Shaping a minibinder for a Roadblock/LAMTOR2 domain protein

The starting design is a 66-residue minibinder that lays two helices against a Roadblock/LAMTOR2 domain-containing protein from Nitrososphaerota. Its first helix faces acidic target loops, while its second runs along a target helix. Every structure and outcome here is a computational prediction, and none comes from an assay.

Target sequence: MIMDYDQICKNVLGIDPKVRFAGICDETGETKYGGMREGLTSLLSPQESQKSNLQAVGRWGLRKSLTSKTGRGIYAMTQYEKLTRITIPLDDDHLLVVTTEVDADHRNIINNTLKLIQQ

Starting binder sequence: SMTLKELKIEAKKYFKLYKELKALLKKMRKSGGADEEVIKEVEAEKDAAYQKYIALKIEIIDRELQ

In silico complex, binder last:
Amino acid sequence: MIMDYDQICKNVLGIDPKVRFAGICDETGETKYGGMREGLTSLLSPQESQKSNLQAVGRWGLRKSLTSKTGRGIYAMTQYEKLTRITIPLDDDHLLVVTTEVDADHRNIINNTLKLIQQ
Amino acid sequence: SMTLKELKIEAKKYFKLYKELKALLKKMRKSGGADEEVIKEVEAEKDAAYQKYIALKIEIIDRELQ
Repeated sequence: MIMDYDQICKNVLGIDPKVRFAGICDETGETKYGGMREGLTSLLSPQESQKSNLQAVGRWGLRKSLTSKTGRGIYAMTQYEKLTRITIPLDDDHLLVVTTEVDADHRNIINNTLKLIQQ
Repeated sequence: SMTLKELKIEAKKYFKLYKELKALLKKMRKSGGADEEVIKEVEAEKDAAYQKYIALKIEIIDRELQ
């Protein structure tokens, strides 16, 4: 089954108005699908976003060493003072990045995002 | 320490190695005849190359943001 990454990003933005960004980056950390909700300005420049994506992908690589004990990693969430960042591996080459407002219903957003990816 | 130019060359080298090893793994798994121990070794080399690429690319971005 081939996933439609553009549609996934659109659907994730539609889960909750407090979702600010839904994008999918590739192996270089560049966002290739999706992006910011229309009308919002990113806190990060494209280069800062790429750095943040590369850091996330690197951390996901480190988690693979624990799979035999913990099972496969499913999502990660980082709470910052100004936003929340959620990352979800899609395949070996792609990472879904979702940012939300600090006070979003993160559990609901994560649960619905995971359901969308499994479709 | 490496210059920015040297970092970019090195990052490209490791990304190329990573892509080559990825393609090799795909070929090995498709053939169905490859030894699982060899596949694990190639996968570890691929992951190491990618981690080196990530570190180099982040350093490049950091210097360009200065």

Each step makes one or more mutations in the binder, always beginning from the best design so far and judged against it.

Q: Consider D62H. Binder D62, on the second helix, forms a salt bridge with target K51. Does the mutation raise, lower or preserve binding?

A: It lowers predicted binding sharply. Histidine finds no lasting partner, and binder Y50 also stops resting against target E27. A mostly neutral ring probably cannot replace a negative charge beside lysine.

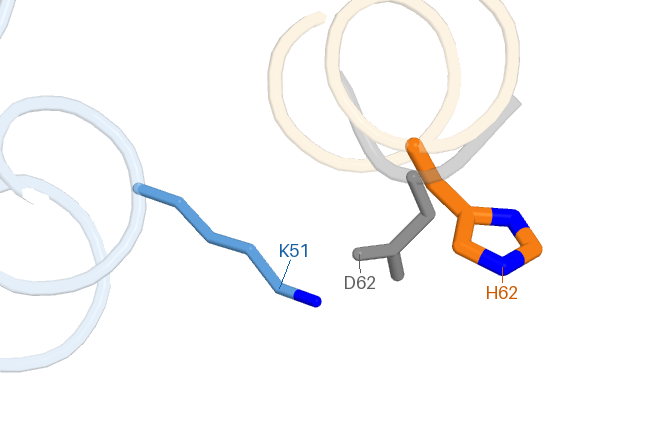
D62H beside target K51, with the old side chain gray, the new one orange and target residues blue, as in the other close-ups. Only one of the repeated predictions is pictured each time, with dashes for its possible hydrogen bonds; the text counts only contacts that most of the models share.

Q: Binder I58, also on the second helix, nestles against target K51, L54 and Q55. How does I58Q look?

A: Very poor; modelled binding falls steeply. Glutamine hydrogen-bonds to target Q55 but gives up the packing. One polar link seems little compensation for covering a leucine and the greasy stems of its neighbors.

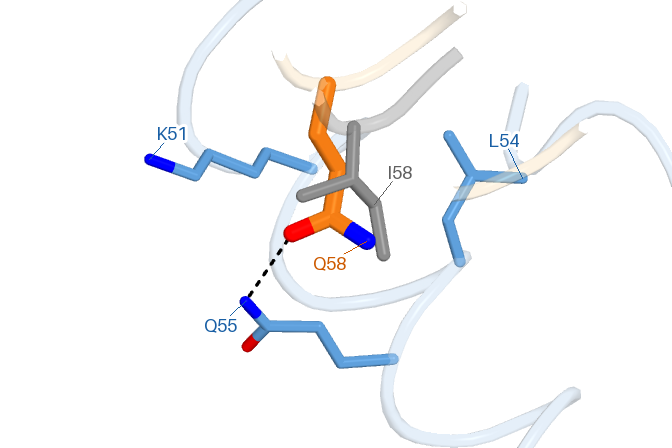
I58Q with target K51, L54 and Q55.

Q: Binder K22, on the first helix, pairs with target E27 and D93. Y50, on the second, touches target E27 and V57 and hydrogen-bonds to the E27 backbone. Verdict on K22A+Y50N?

A: Detrimental, by prediction. Alanine makes no sustained contact and asparagine only grazes target V57, while binder Y18 switches its hydrogen bond from target E27 to D93. Either the lost charge or the lost ring could be responsible.

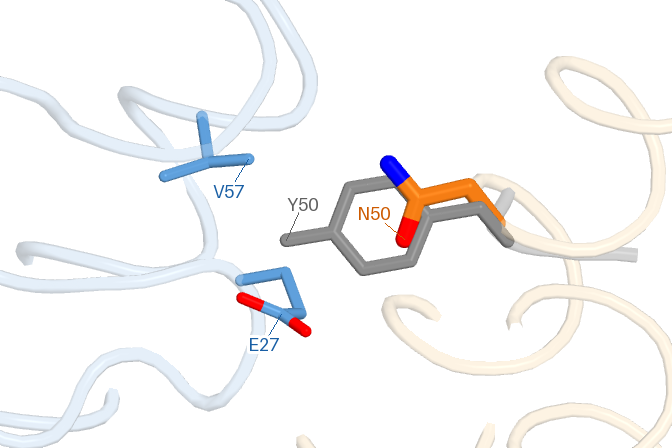
Y50N with target E27 and V57.

Q: Consider F15M+I58Q. On the first helix, binder F15 lies against target E27 and T28, while I58 meets target K51, L54 and Q55. Does binding rise, fall or hold?

A: Predicted binding falls a long way, and the binder's placement is too uncertain to read contacts from. I58Q was very costly alone, so this says little about methionine.

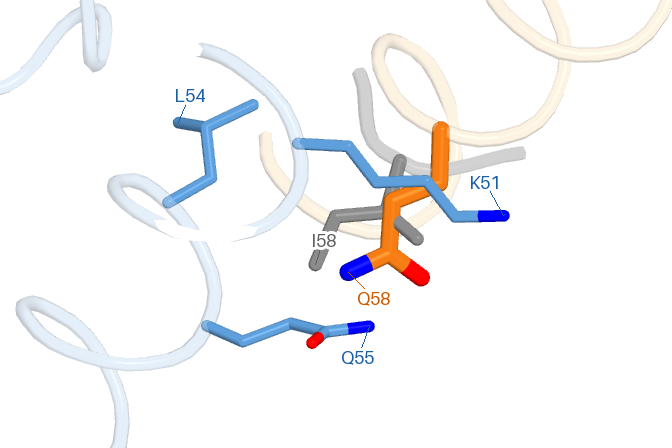
I58Q, one of the paired mutations, with target K51, L54 and Q55.

Q: Binder Y18, on the first helix, touches and hydrogen-bonds to target E27. Y50 bonds to that residue's backbone and contacts target V57. How does Y18R+Y50F look?

A: Promising: computed binding improves, and both mutations are carried forward. Arginine forms a salt bridge with target D93 and a hydrogen bond to the D92 backbone. Phenylalanine keeps the packing without the hydrogen bond. Binder K46 now pairs with target D92 and binder Q51 meets target L62, though binder K19 and K22 release target E27. A cation plausibly suits the acidic loop, but neither mutation can be credited separately.

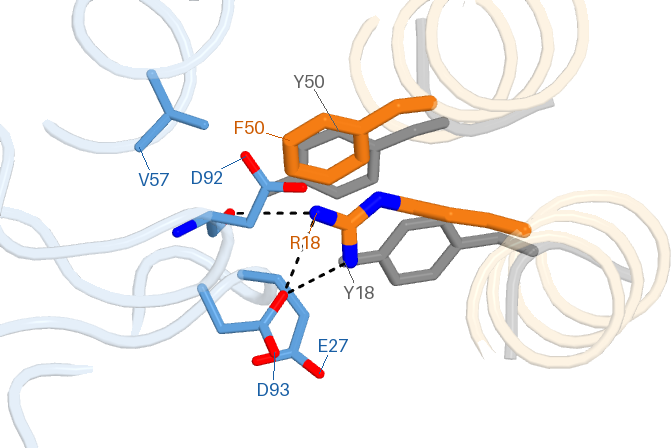
Y18R+Y50F with target E27, V57, D92 and D93.

Q: Binder F15 now leans on target E27. Verdict on F15Y?

A: Neutral in the prediction, so F15 stays. Tyrosine keeps that contact and adds a hydrogen bond to it, while binder K57 parts from target L54. The new bond may merely replace one that water would supply.

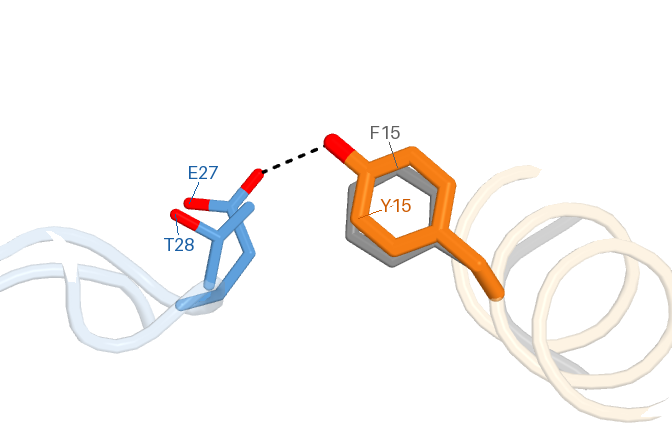
F15Y with target E27 and T28.

Q: Consider Y53F. Binder Y53, on the second helix, rests against target T28. Does this raise, lower or preserve binding?

A: It roughly preserves modelled binding, and Y53 is retained. Phenylalanine meets the same threonine, suggesting that the hydroxyl is dispensable.

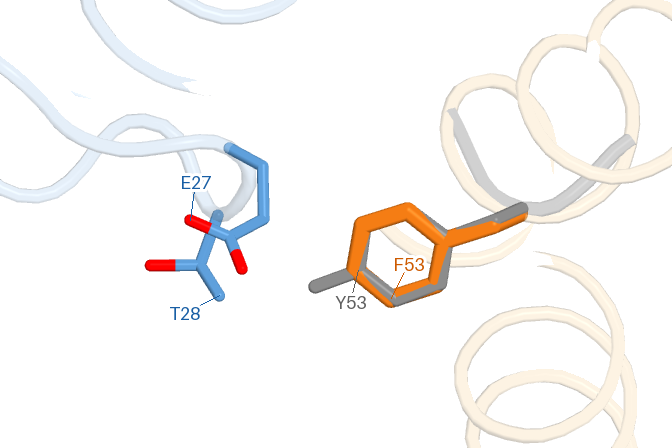
Y53F with target E27 and T28.

Q: Binder L25, on the first helix, has no regular contact with the target. How does L25A look?

A: Unremarkable, with predicted binding about level, so L25 remains. Alanine is equally uninvolved, and there was apparently no interaction to lose.

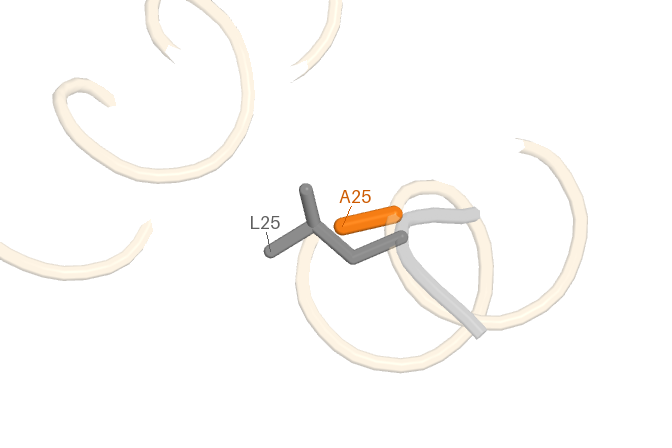
L25A, with no target residue near enough to be drawn.

Q: On the second helix, binder K46 pairs with target D92 but lies near the like-charged target K64. I58 covers target K51, L54 and Q55. Verdict on K46R+I58A?

A: Strongly detrimental to computed binding. Arginine loses the salt bridge yet stays near target K64, and alanine only brushes target K51 and L54. The missing isoleucine is a likely contributor, given I58Q, but the two effects are not separated.

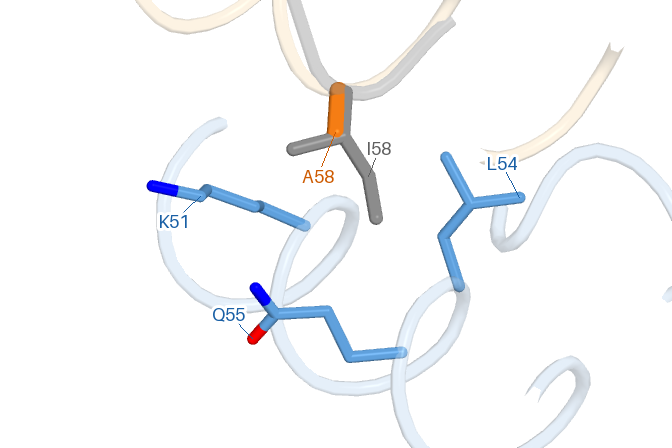
I58A with target K51, L54 and Q55.

Q: Consider Y53R, replacing the binder ring that sits against target T28. Which way does binding go?

A: Far down, according to the prediction. Arginine hydrogen-bonds to the target E27 backbone but leaves T28. Binder R18 and K46 both lose target D92, and binder I54 loses target V57. The ring may help seat the surrounding interface in a way a flexible, charged chain cannot.

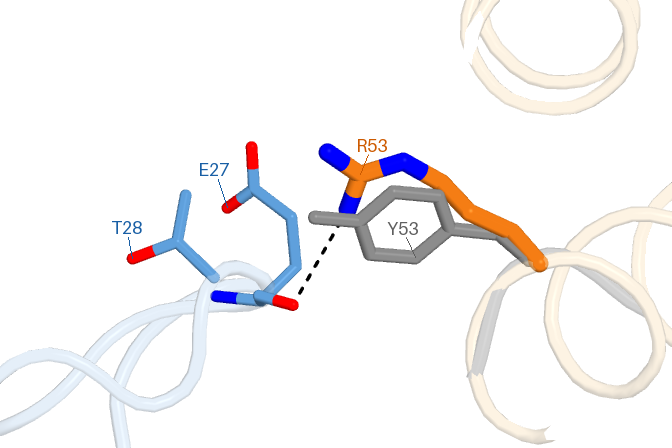
Y53R with target E27 and T28.

Q: Binder F50 lies against target E27 and V57. How does F50H look?

A: Promising: predicted binding improves, and H50 joins R18 in the best design so far. Histidine gives up target V57 but stays against E27 and hydrogen-bonds to its backbone. A compact ring with a hydrogen-bond donor probably suits this polar loop better than a purely hydrocarbon one.

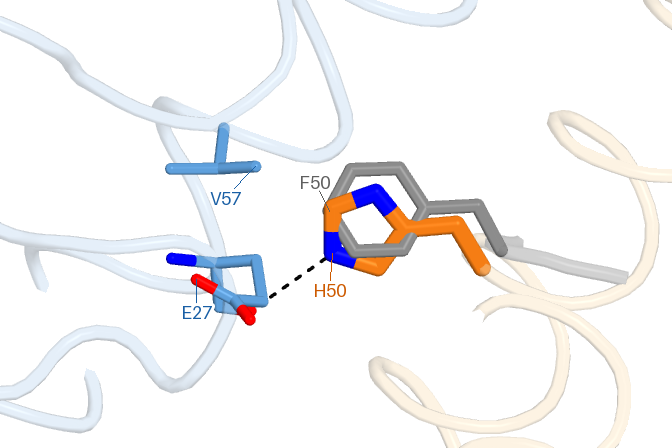
F50H with target E27 and V57.

Q: Binder H50 holds the target E27 backbone, and I54, a turn further along, contacts target L54 and V57. Verdict on H50F+I54M?

A: Heavily detrimental in the model. Phenylalanine regains target V57 but drops the hydrogen bond. Methionine keeps target L54 and trades V57 for G58, and binder R18 gains a salt bridge with target D92. Undoing the previous step should explain part of the loss; its size suggests that methionine also fits less well than branched isoleucine.

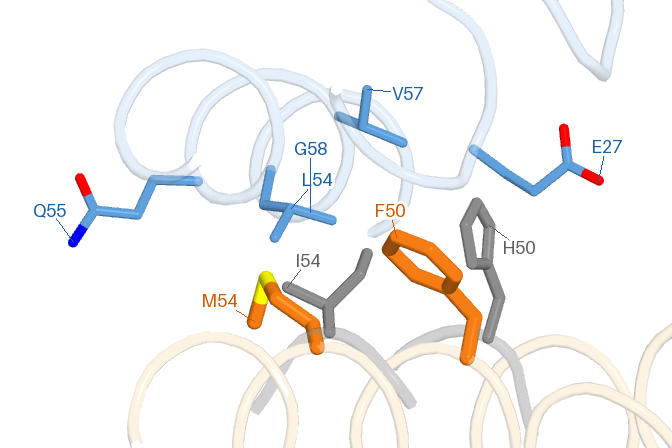
H50F+I54M with target E27, L54, Q55, V57 and G58.

Q: Consider I61N. Binder I61, late in the second helix, sits against target Q47, Q50 and K51. Is binding raised, lowered or preserved?

A: Predicted binding is greatly lowered. Asparagine only skims target Q50 and L54. Although the original partners have polar tips, their carbon stems seem to call for a hydrophobic neighbor.

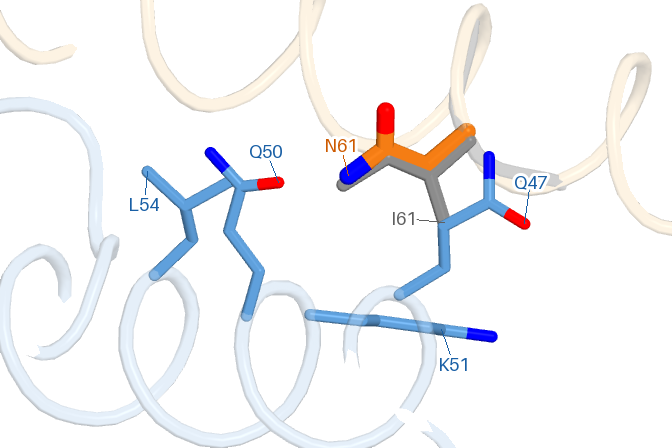
I61N with target Q47, Q50, K51 and L54.

Q: Binder R18 touches target E27 and bonds to D93 and the D92 backbone, while I61 meets target Q47, Q50 and K51. How does R18K+I61K look?

A: Very poor; computed binding deteriorates badly, and no reliable binding arrangement emerges. A lysine in place of I61 could spoil the packing and repel target K51, but R18K may share the blame.

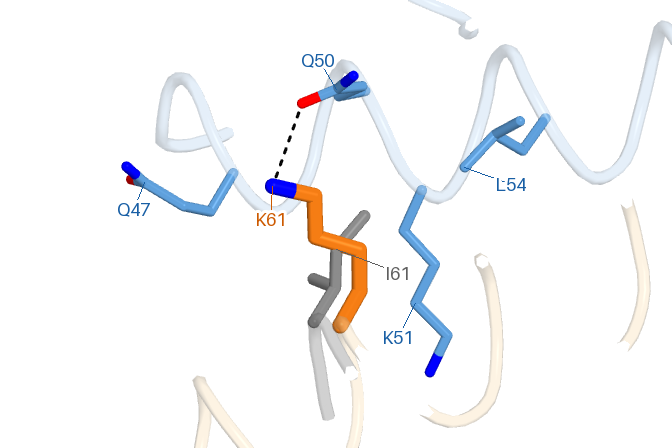
I61K with target Q47, Q50, K51 and L54.

Q: Verdict on R18A, at the binder position that reaches target E27, D92 and D93?

A: Detrimental to predicted binding. Alanine holds none of them, and binder K46 loses its salt bridge with target D92 too. A methyl group is presumably too short to span the gap.

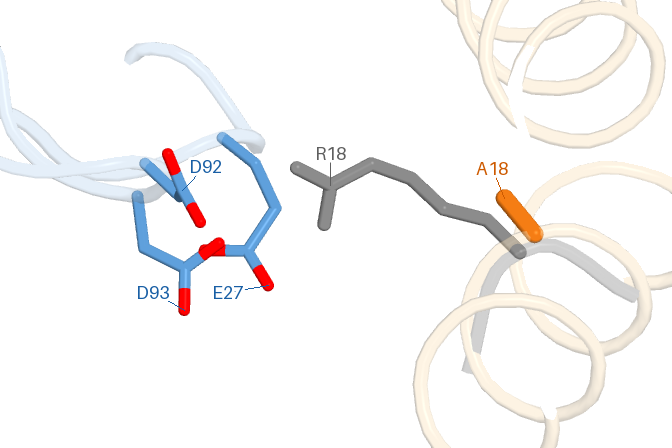
R18A with target E27, D92 and D93.

Q: Consider Y53I, again at the binder ring against target T28. Does binding rise, fall or hold?

A: Modelled binding falls. Isoleucine makes no persistent contact, although binder K57 picks up target T28 and binder I54 reaches target G58. Hydrophobicity alone appears insufficient; the ring's shape and reach probably count.

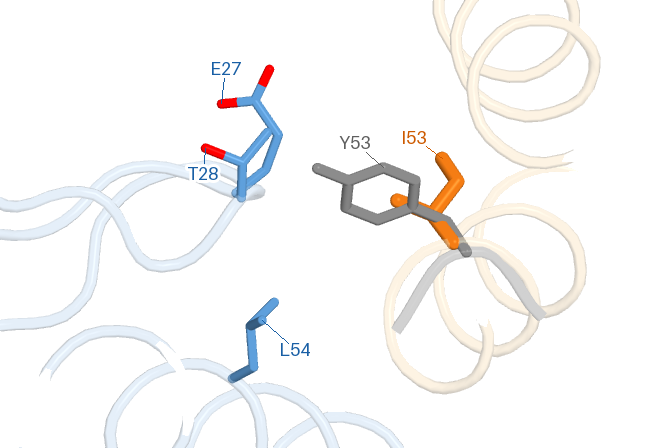
Y53I with target E27, T28 and L54.

Q: How does R18Q look, putting an amide where the binder's arginine meets target E27, D92 and D93?

A: Poor; predicted binding deteriorates. Glutamine makes only glancing contact with target E27, and the return of salt bridges from binder K19 and K22 to that residue does not compensate. It seems to lack the reach to engage target D93.

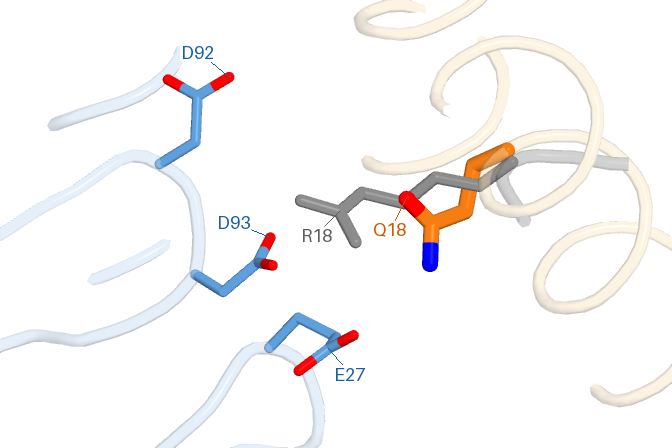
R18Q with target E27, D92 and D93.

Q: Verdict on R18Y, returning the starting residue to this same binder position between target E27, D92 and D93?

A: Neutral by computation, so R18 stays. Tyrosine lies against target E27 and hydrogen-bonds to both it and D93. Binder K22 regains target E27, while binder K46 loses target D92. Positive charge thus looks optional at position 18, provided a large side chain can touch one loop and bond to the other.

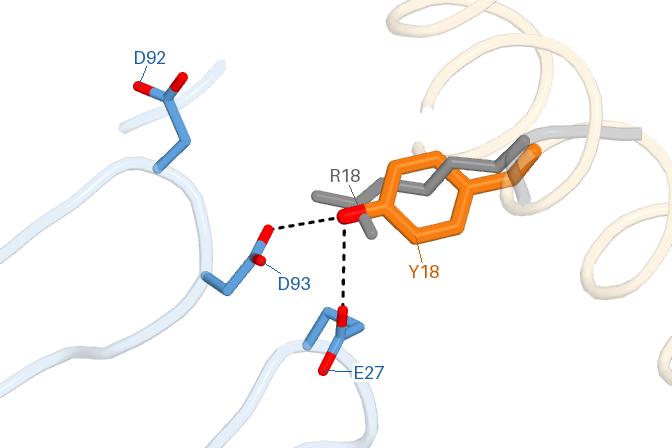
R18Y with target E27, D92 and D93.

Q: Consider E43Y+Y53E. Binder E43, on the second helix, pairs with target K64 but lies near the like-charged target D92; Y53 rests against target T28. What happens to binding?

A: It is predicted to drop sharply. Y43 hydrogen-bonds to target D92 but forfeits the salt bridge, and E53 finds no stable partner. Binder F15 leaves target E27 and T28, and binder R18 loses the target D92 backbone, though it and K22 pair with target E27. Losing the ring fits the earlier pattern at position 53, but either mutation may contribute.

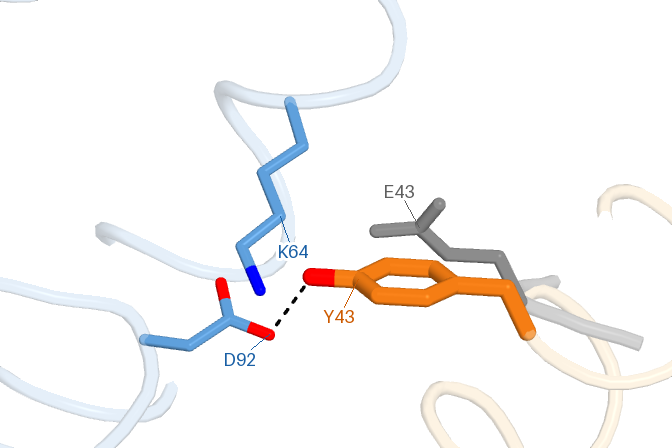
E43Y with target K64 and D92.

The best design overall carries Y18R+Y50H relative to the start. It is predicted to bind far better, and its interface is modelled with confidence.

Final binder sequence: SMTLKELKIEAKKYFKLRKELKALLKKMRKSGGADEEVIKEVEAEKDAAHQKYIALKIEIIDRELQ

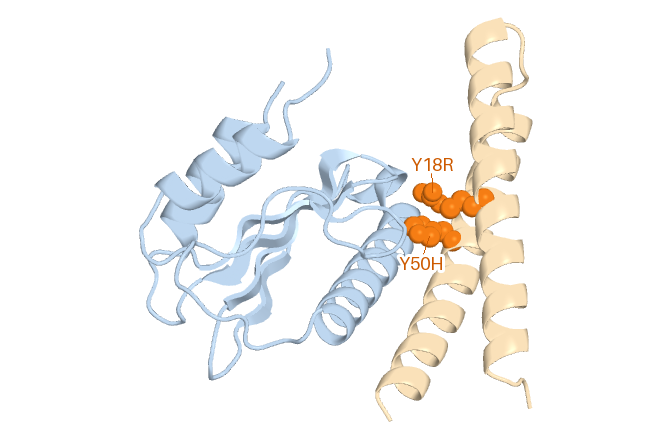
The final complex, with the target pale blue, the binder pale orange and the side chains that differ from the start as orange spheres.

What, then, does this target want? Along its helix, from Q47 to V57, the predictions favor branched hydrophobic side chains at binder positions 58 and 61, and probably 54, with an acid at 62 facing target K51. At the loops, they favor an aromatic ring at binder 53 against target T28, histidine at 50 bonding to the target E27 backbone, and arginine or tyrosine at 18 reaching target D93. Binder 15 accepts phenylalanine or tyrosine, and 25 tolerates alanine.

The predictions argue against small or polar replacements for the isoleucines at binder 58 and 61, removing the charge at 62, shortening 18, or giving up the ring at 53. Above all, they discourage trading established packing for a lone hydrogen bond.